# Tuning a nanobody against a MalT-like TPR protein

An arginine with tryptophan, phenylalanine and tyrosine for neighbours marks this mostly helical site on the target, a MalT-like TPR region domain-containing protein. The binder is a nanobody. Every structure and outcome here comes from computational prediction, and none from measurement.

Target sequence: MSTETMDVFHKKTAVTLFNGVWDLMEKETRSQQETDAMIHMAHASRYHWEQAGNALNLSRGEWQISRVYAILGRAEPALYHAHRNLEICLSNEIRDFDLAYAYEALARAYLTAGDGTKYSEYMETAILAAGQIDKEENRTLLENDLNQLKLHAAKLGW

Starting nanobody: QVQLQESGGGLVQPGGSLRLSCAASGFTLSKFVMNWVRQAPGEGREWVSSIISVVDKAYYADSVKGRFTIARDNVKNTLYLLMDSLKSDDTAVYYCARIRGIGGLDDDDNVSWGQGTQVTVSS

Co-folded model of the target and the binder:
């Protein structure tokens, strides 16, 4: 198997797994098997990007892992991977849309952790970053996620 | 299996109107940010409009503001683009798109596209 064939395999597999995680995240309820698959697929997607991806792919992989754990109510790994997302963005000068989403991931992870002070800090940072996103279509995507997060916080009395 | 199927394109004169439809299957359209994107011959893709899931708010590119309206019918699971006051510059293939992931419209691997419908504005 050639190096080019292995690179294509890793990239294709990473994308397939990422989309499979989205299918599972969208479900209102998940069996134990589906929950296990969601976790494993998110980590496997990130691993395949390590083999053949770039820093942008790695940062988005960390973002998805953080989102998975936040959906599952697991604050510690949600925080870990949200911080990894931000670290990859900052150390690789990844800005605009992806940096703003790293702040969204942190706000979501701190909401999951029950830390209202940190949630508010990162939510405010994410809102400011959203306003600076160059392409309006990209700004719209993030604003939708931030509005959903605000509604969640409001249901908790925040 | 996610599918998006556009229809309603055609040939119109400048100043005319069209309504595009995008029938969605395999997912609930109202749960996502939905988009219209167009591509003129020899050009890159141009974002046209989005409708968001949370507050039923629509967004438009400057080139179409005041002329185009995005809407959805949750019963029929269908997205619409109502186009008025059409200009020759609006000639393009129009796609509806669902984005998953944080790659935006630039990351085709995470976008579900329809097949497109041709709109031609000429005298």

Numbering runs sequentially along each chain, without an antibody scheme. In the starting model, the binder's CDR3 loop reaches target R60 and the rings of W63, F97 and Y101, as well as the target's acidic D23 and E26. CDR2 lies against the helix carrying target N144, and K31 in CDR1 pairs with target E28. Each candidate is built on the running best, initially this starting design, and compared with it.

## Candidate 1: S50W, R98Y, D109K

Binder S50 in CDR2 grazes target T140. In CDR3, R98 grazes target E26, while D109 rests on target V15 and makes a backbone hydrogen bond to N19. With these changes, affinity will probably decrease.

W50 gains packing on target E136, E137 and T140, but the N19 bond and the salt bridge from binder D107 to target R60 disappear. Those losses may outweigh the added surface.

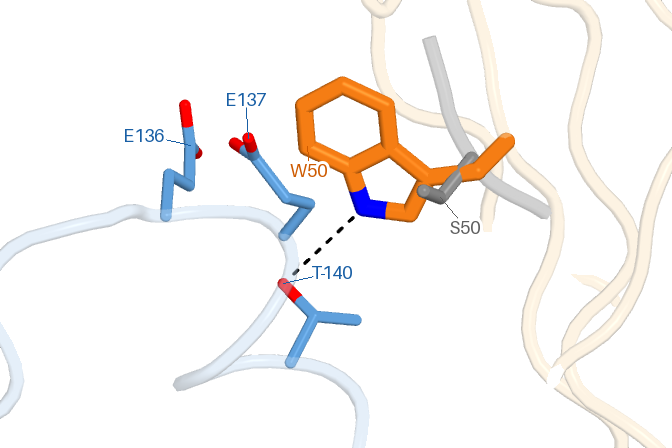
S50W beside target E136, E137 and T140, with the old side chain gray, the new one orange and target residues blue. Throughout, dashed lines are the polar contacts of just the one model drawn; the text counts only contacts that most of the models share.

## Candidate 2: R100Q, D106N

In CDR3, R100 lies against target W22 and forms salt bridges with D23 and E26, while binder D106 pairs with target K135. The predicted outcome is a large loss of binding.

The complex cannot be modelled reliably. Neutral amides cannot form salt bridges, which is a likely cause, though the two changes are not separated.

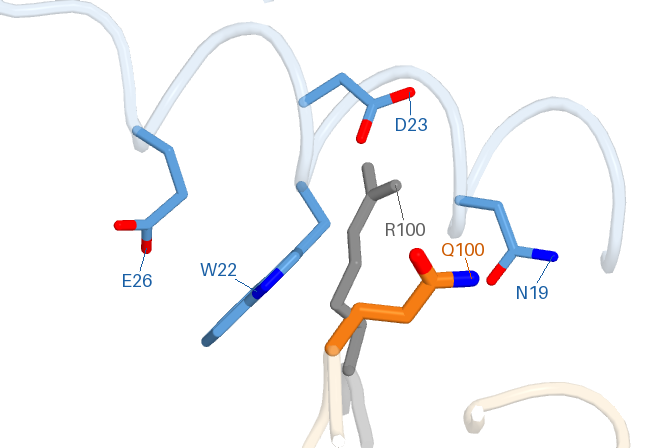
R100Q with target N19, W22, D23 and E26.

## Candidate 3: R100S, G101L

Serine replaces the arginine facing target D23 and E26, and leucine replaces binder G101, which skims target F18 and W22. Once both are introduced, the nanobody is expected to become a much weaker binder.

No dependable pose emerges. Lost charge pairing, crowding at the former glycine, or both could be responsible.

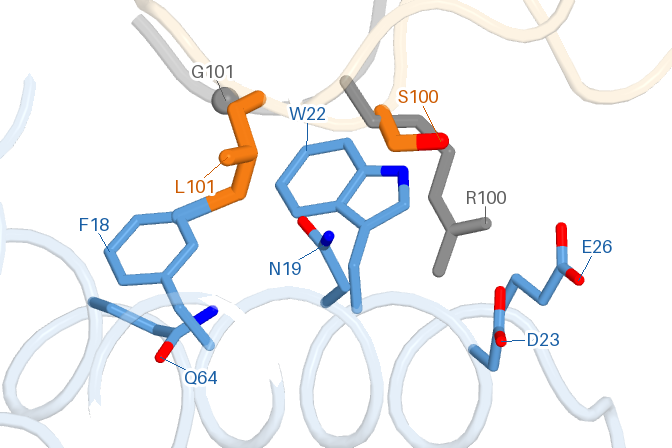
R100S and G101L near target F18, W22, D23 and E26.

## Candidate 4: I102M

I102 in CDR3 nestles among target R60, W63, F97 and Y101. The computed effect of methionine on binding is about neutral.

M102 keeps all four partners and also reaches target D98. This patch apparently accepts another hydrophobic side chain of similar size without rewarding it. The starting design remains the running best.

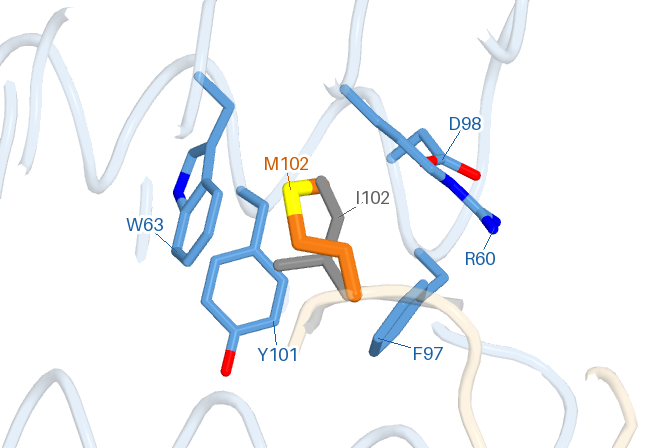
I102M among target R60, W63, F97, D98 and Y101.

## Candidate 5: F32P, G103R

F32 in CDR1 leans on target E26, and G103 in CDR3 just reaches target R60 and F97. After these changes, predicted affinity is far lower.

The binder's placement becomes uncertain. Proline may distort CDR1, and the new arginine may be repelled by target R60.

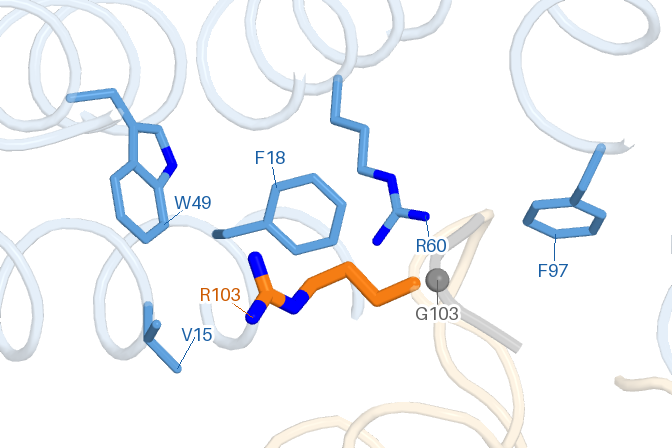
G103R near target F18, W49, R60 and F97.

## Candidate 6: V54Y, R98G

V54 in CDR2 makes a backbone hydrogen bond to target N144 and fits against N147, Q148 and L151. Binder R98 has only marginal contact with target E26. This candidate is predicted to stick less well than the running best.

Y54 keeps only target Q148, G98 has no stable contact, and binder R100 loses its bridge to target E26. The ring may be too bulky for the valine's place, and glycine may loosen CDR3.

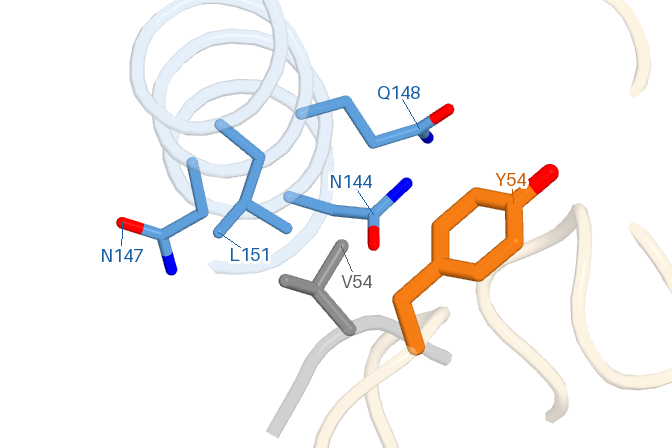
V54Y against target N144, N147, Q148 and L151.

## Candidate 7: S53D, I102V

S53 in CDR2 hydrogen-bonds to target N144 and Q148, while binder I102 occupies the aromatic patch. With these changes, affinity will probably fall sharply.

The model settles on no trustworthy arrangement. Aspartate brings a charge that is costly to strip of water, and valine offers less hydrophobic surface, so either might contribute.

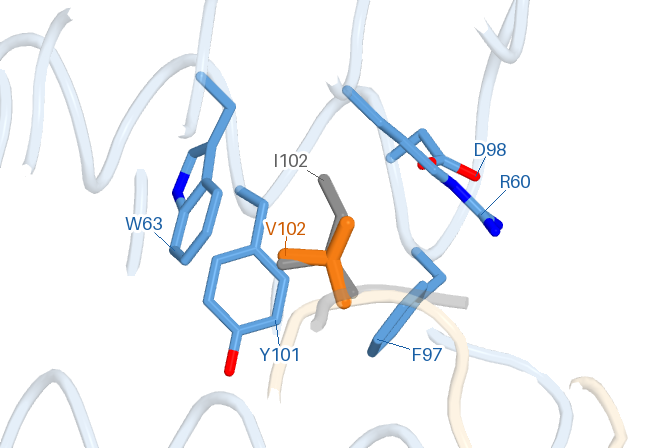
I102V among target R60, W63, F97 and Y101.

## Candidate 8: S53D, I102M, D109E

Binder S53, the partner of target N144 and Q148, changes together with I102 at the aromatic patch and D109 beside target V15 and N19. The modelled outcome is a loss of binding.

The pose is too uncertain to show contacts. Since I102M alone is about neutral, suspicion falls on S53D, D109E or the combination.

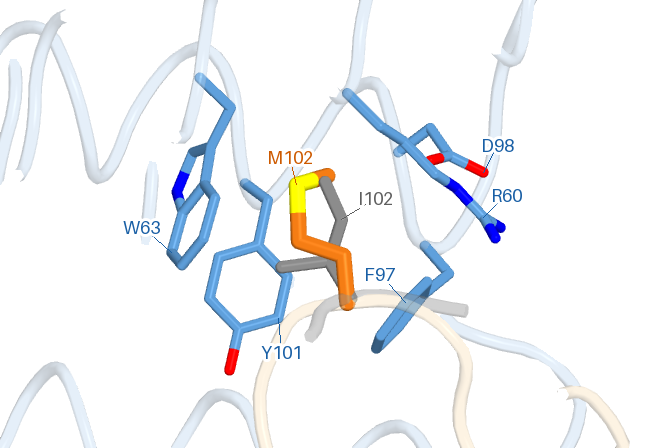
I102M with target R60, W63, F97 and Y101.

## Candidate 9: N110Q

N110 in CDR3 only brushes target F18 and N19. Once glutamine is introduced, the nanobody is predicted to become a tighter binder.

Q110 now lies against target F18. One extra methylene probably supplies the reach while preserving the neutral amide. N110Q is carried forward in the new running best.

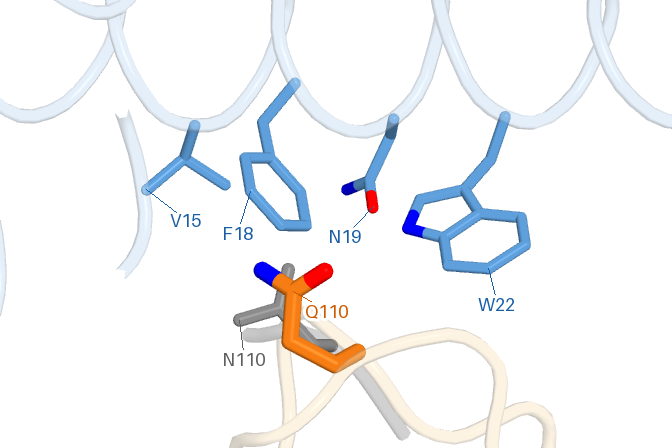
N110Q beside target V15, F18, N19 and W22.

## Candidate 10: G101L, D106S

Binder G101 sits lightly against target F18, W22 and L141, and binder D106 forms a salt bridge with target K135. The computed effect on binding is strongly detrimental.

No convincing complex results. As in candidate 3, leucine may not fit where glycine does, although removing the aspartate's charge could also matter.

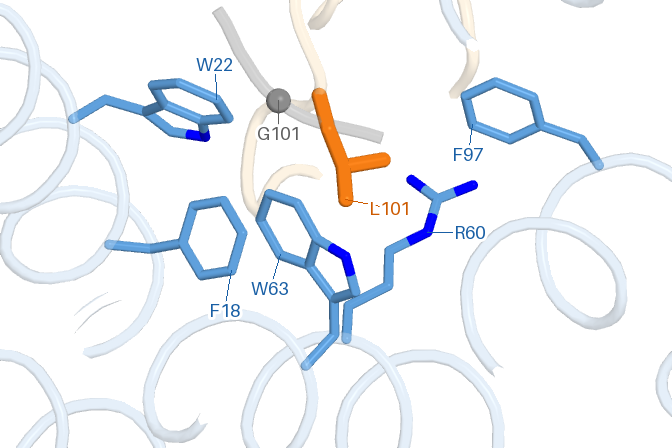
G101L near target F18, W22, R60, W63 and F97.

## Candidate 11: F32E, I102P, G104M

Binder F32 contacts target E26, binder I102 fills the aromatic patch, and G104 in CDR3 hardly reaches target F97 and N138. After these changes, predicted affinity is higher.

P102 keeps the isoleucine's partners and adds a backbone hydrogen bond to target R60. M104 settles against target F97 and N138, and binder G101 gains a backbone hydrogen bond to target W22. Proline may hold the loop in a useful shape while methionine fills spare room. E32 sits near the like charge of target E26, so it may merely be tolerated. None is tested alone, and all three enter the running best.

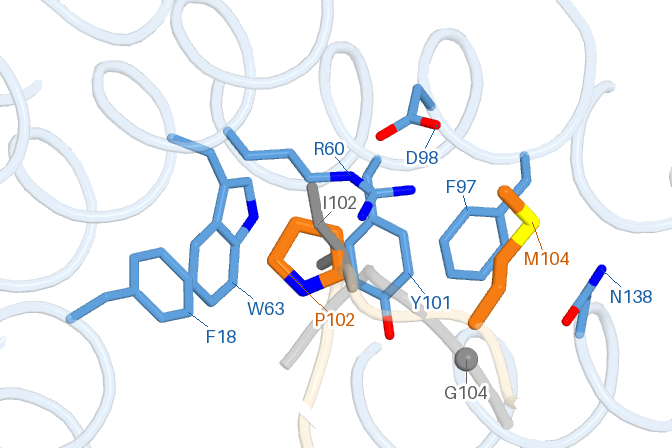
I102P and G104M with target R60, W63, F97, Y101 and N138.

## Candidate 12: V54K, I99Y, P102F

Binder V54 lies along the target's N144 helix, I99 in CDR3 touches target L141, and binder P102 bonds to target R60 in the aromatic patch. This candidate is expected to stick far worse than the running best.

The pose shifts. K54 approaches the like charge of target K155, Y99 meets target E137 instead of L141, and F102 trades the R60 bond for one to target W22. Binder V33 and R100 lose packing on target L141 and W22, respectively. Bulk and repulsion plausibly displace the binder.

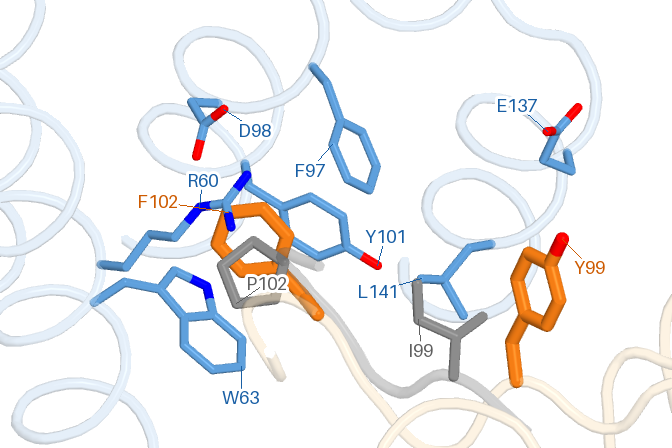
P102F and I99Y with target R60, W63, F97, E137 and L141.

## Candidate 13: R100E

Binder R100 rests on target W22 and bridges to D23 and E26. With its charge reversed, affinity will probably drop steeply.

No reliable pose remains, most likely because glutamate faces two target acids. This single change also supports the loss of arginine as a factor in candidates 2 and 3.

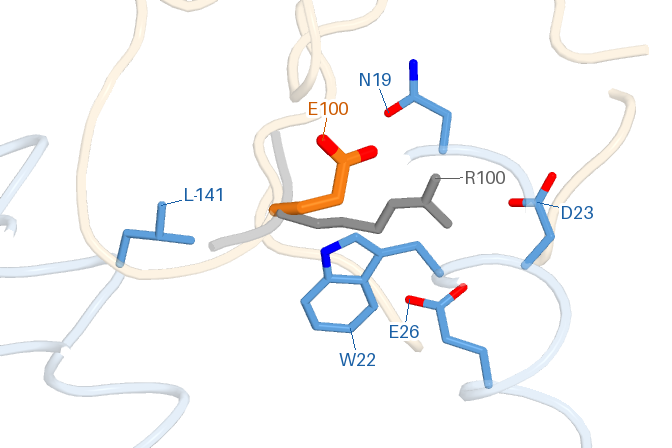
R100E laid onto the earlier design's pose, with target W22, D23 and E26.

## Candidate 14: I99D, G101R, L105R

In CDR3, I99 contacts target L141, G101 bonds through its backbone to target W22, and L105 touches target E137. The predicted outcome is a large loss of binding.

The binder cannot be placed with confidence. Three new charges, one replacing a hydrophobic contact and one replacing a glycine, may be more than this loop can accommodate.

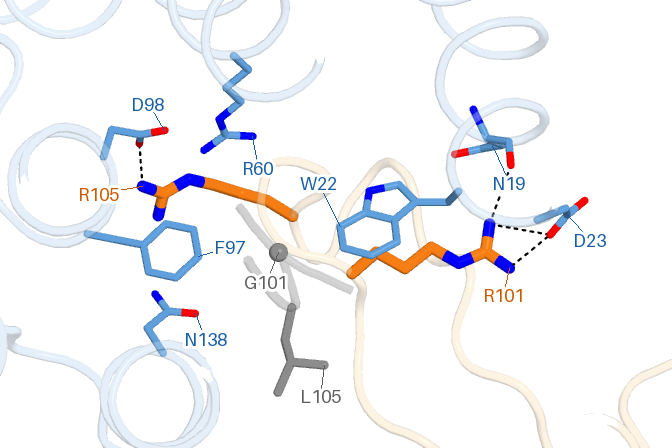
G101R and L105R near target W22, D23, R60, F97 and N138.

## Candidate 15: I52Q, D107E

I52 in CDR2 touches target N144, and D107 in CDR3 forms a salt bridge with target R60. Once both changes are introduced, the modelled nanobody becomes a tighter binder.

Q52 hydrogen-bonds to the backbone of target T140 and lies against T140 and N144. E107 preserves the bridge, and binder Y59 gains contact with target E136. An amide seems well suited to this polar helix face, though the longer acid may contribute too. Both changes join the running best.

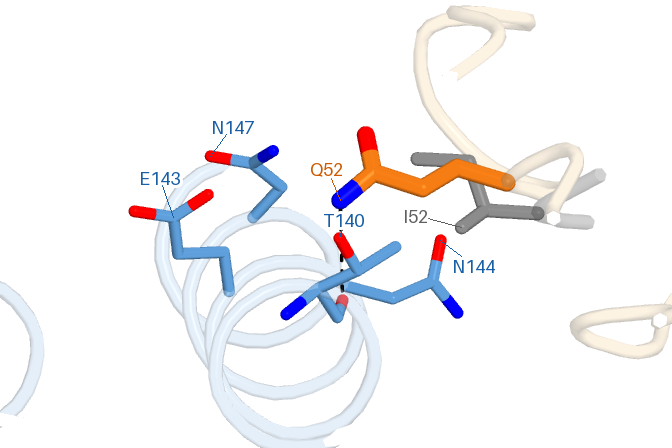
I52Q beside target T140, E143, N144 and N147.

## Candidate 16: V54Y, P102E

Binder V54 meets target N144, N147, Q148 and L151, while binder P102 engages target R60 and the aromatic rings. The computed effect on binding is severely detrimental.

Y54 again retains only target Q148. E102 loses the backbone bond to target R60 and sits near the acidic D98. The binder's G101 bond to target W22 and R100 bridge to target E26 also go. Poor fit and charge repulsion may both be involved.

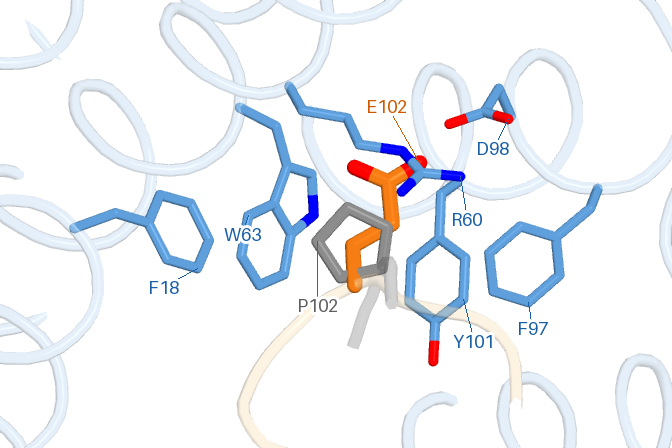
P102E among target R60, W63, F97, D98 and Y101.

## Candidate 17: S53D, P102V

Binder S53 hydrogen-bonds to target N144, and binder P102 sits in the aromatic patch, bonded to target R60. After these changes, expected affinity is much lower.

Both new residues keep those contacts, so the local picture does not explain the result. Elsewhere, binder R98 gains bridges to target D23 and E26, while binder R100 loses its E26 bridge, G101 its bond to target W22, and Q52 its packing on target T140. A subtle loop rearrangement is possible.

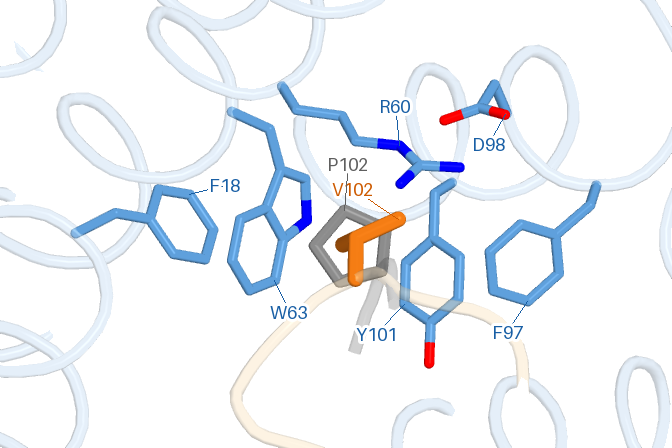
P102V among target R60, W63, F97 and Y101.

## Candidate 18: V54T, P102F, G103F

Binder V54 rests on the target's N144 helix, binder P102 holds the aromatic patch, and neighbouring G103 skims target R60, F97 and L141. This candidate is predicted to stick far worse than the running best.

T54 preserves the valine's contacts, but F102 loses the backbone bond to target R60 and F103 finds little to touch. Despite new hydrogen bonds elsewhere, binder G101 loses its bond to target W22 and E107 its bridge to target R60. The two rings probably disturb CDR3, and the changes are not kept.

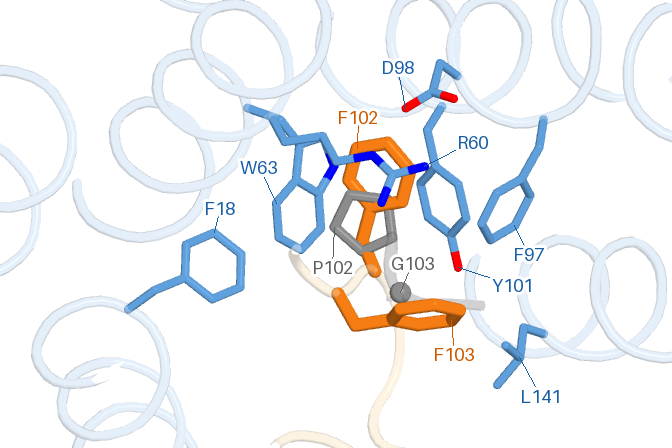
P102F and G103F with target F18, R60, W63, F97 and Y101.

## The overall best design

Candidate 15 is the overall best, carrying F32E, I52Q, I102P, G104M, D107E and N110Q. Its predicted binding is far better than the starting design's, and its interface is modelled with confidence.

Final sequence: QVQLQESGGGLVQPGGSLRLSCAASGFTLSKEVMNWVRQAPGEGREWVSSIQSVVDKAYYADSVKGRFTIARDNVKNTLYLLMDSLKSDDTAVYYCARIRGPGMLDEDDQVSWGQGTQVTVSS

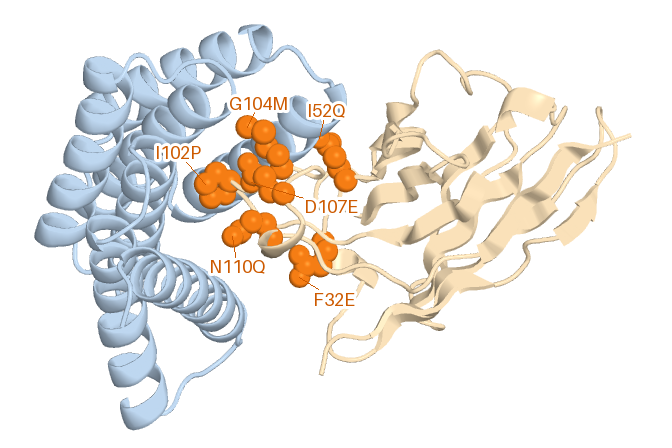
The final complex, with the target pale blue, the binder pale orange and side chains that differ from the start as orange spheres.

## What this target wants from a binder

In CDR3, the predictions favor arginine at 100, facing target W22, D23 and E26, and a modestly sized nonpolar residue at 102 in the aromatic patch. The best loop has proline there between two glycines, together with methionine at 104. It keeps I99 on target L141, an acid at 107 for target R60, and D109 beside target V15 and N19. Glutamine at 110, reaching target F18, is the only gain traced to a single change.

Along the target's N144 helix, the predictions favor binder Q52, S53 and V54, which combine neutral hydrogen bonding with compact packing. In CDR1, K31 pairs with target E28 and V33 covers target L141, though neither is varied.

The clearest thing to avoid is reversing the charge at binder 100, and neutral replacements there also appear only in much poorer candidates. On the weaker evidence of combined changes, the predictions disfavor large residues at binder 101 or 103, aromatic or acidic ones at 99 or 102, aspartate at 53, and tyrosine or lysine at 54.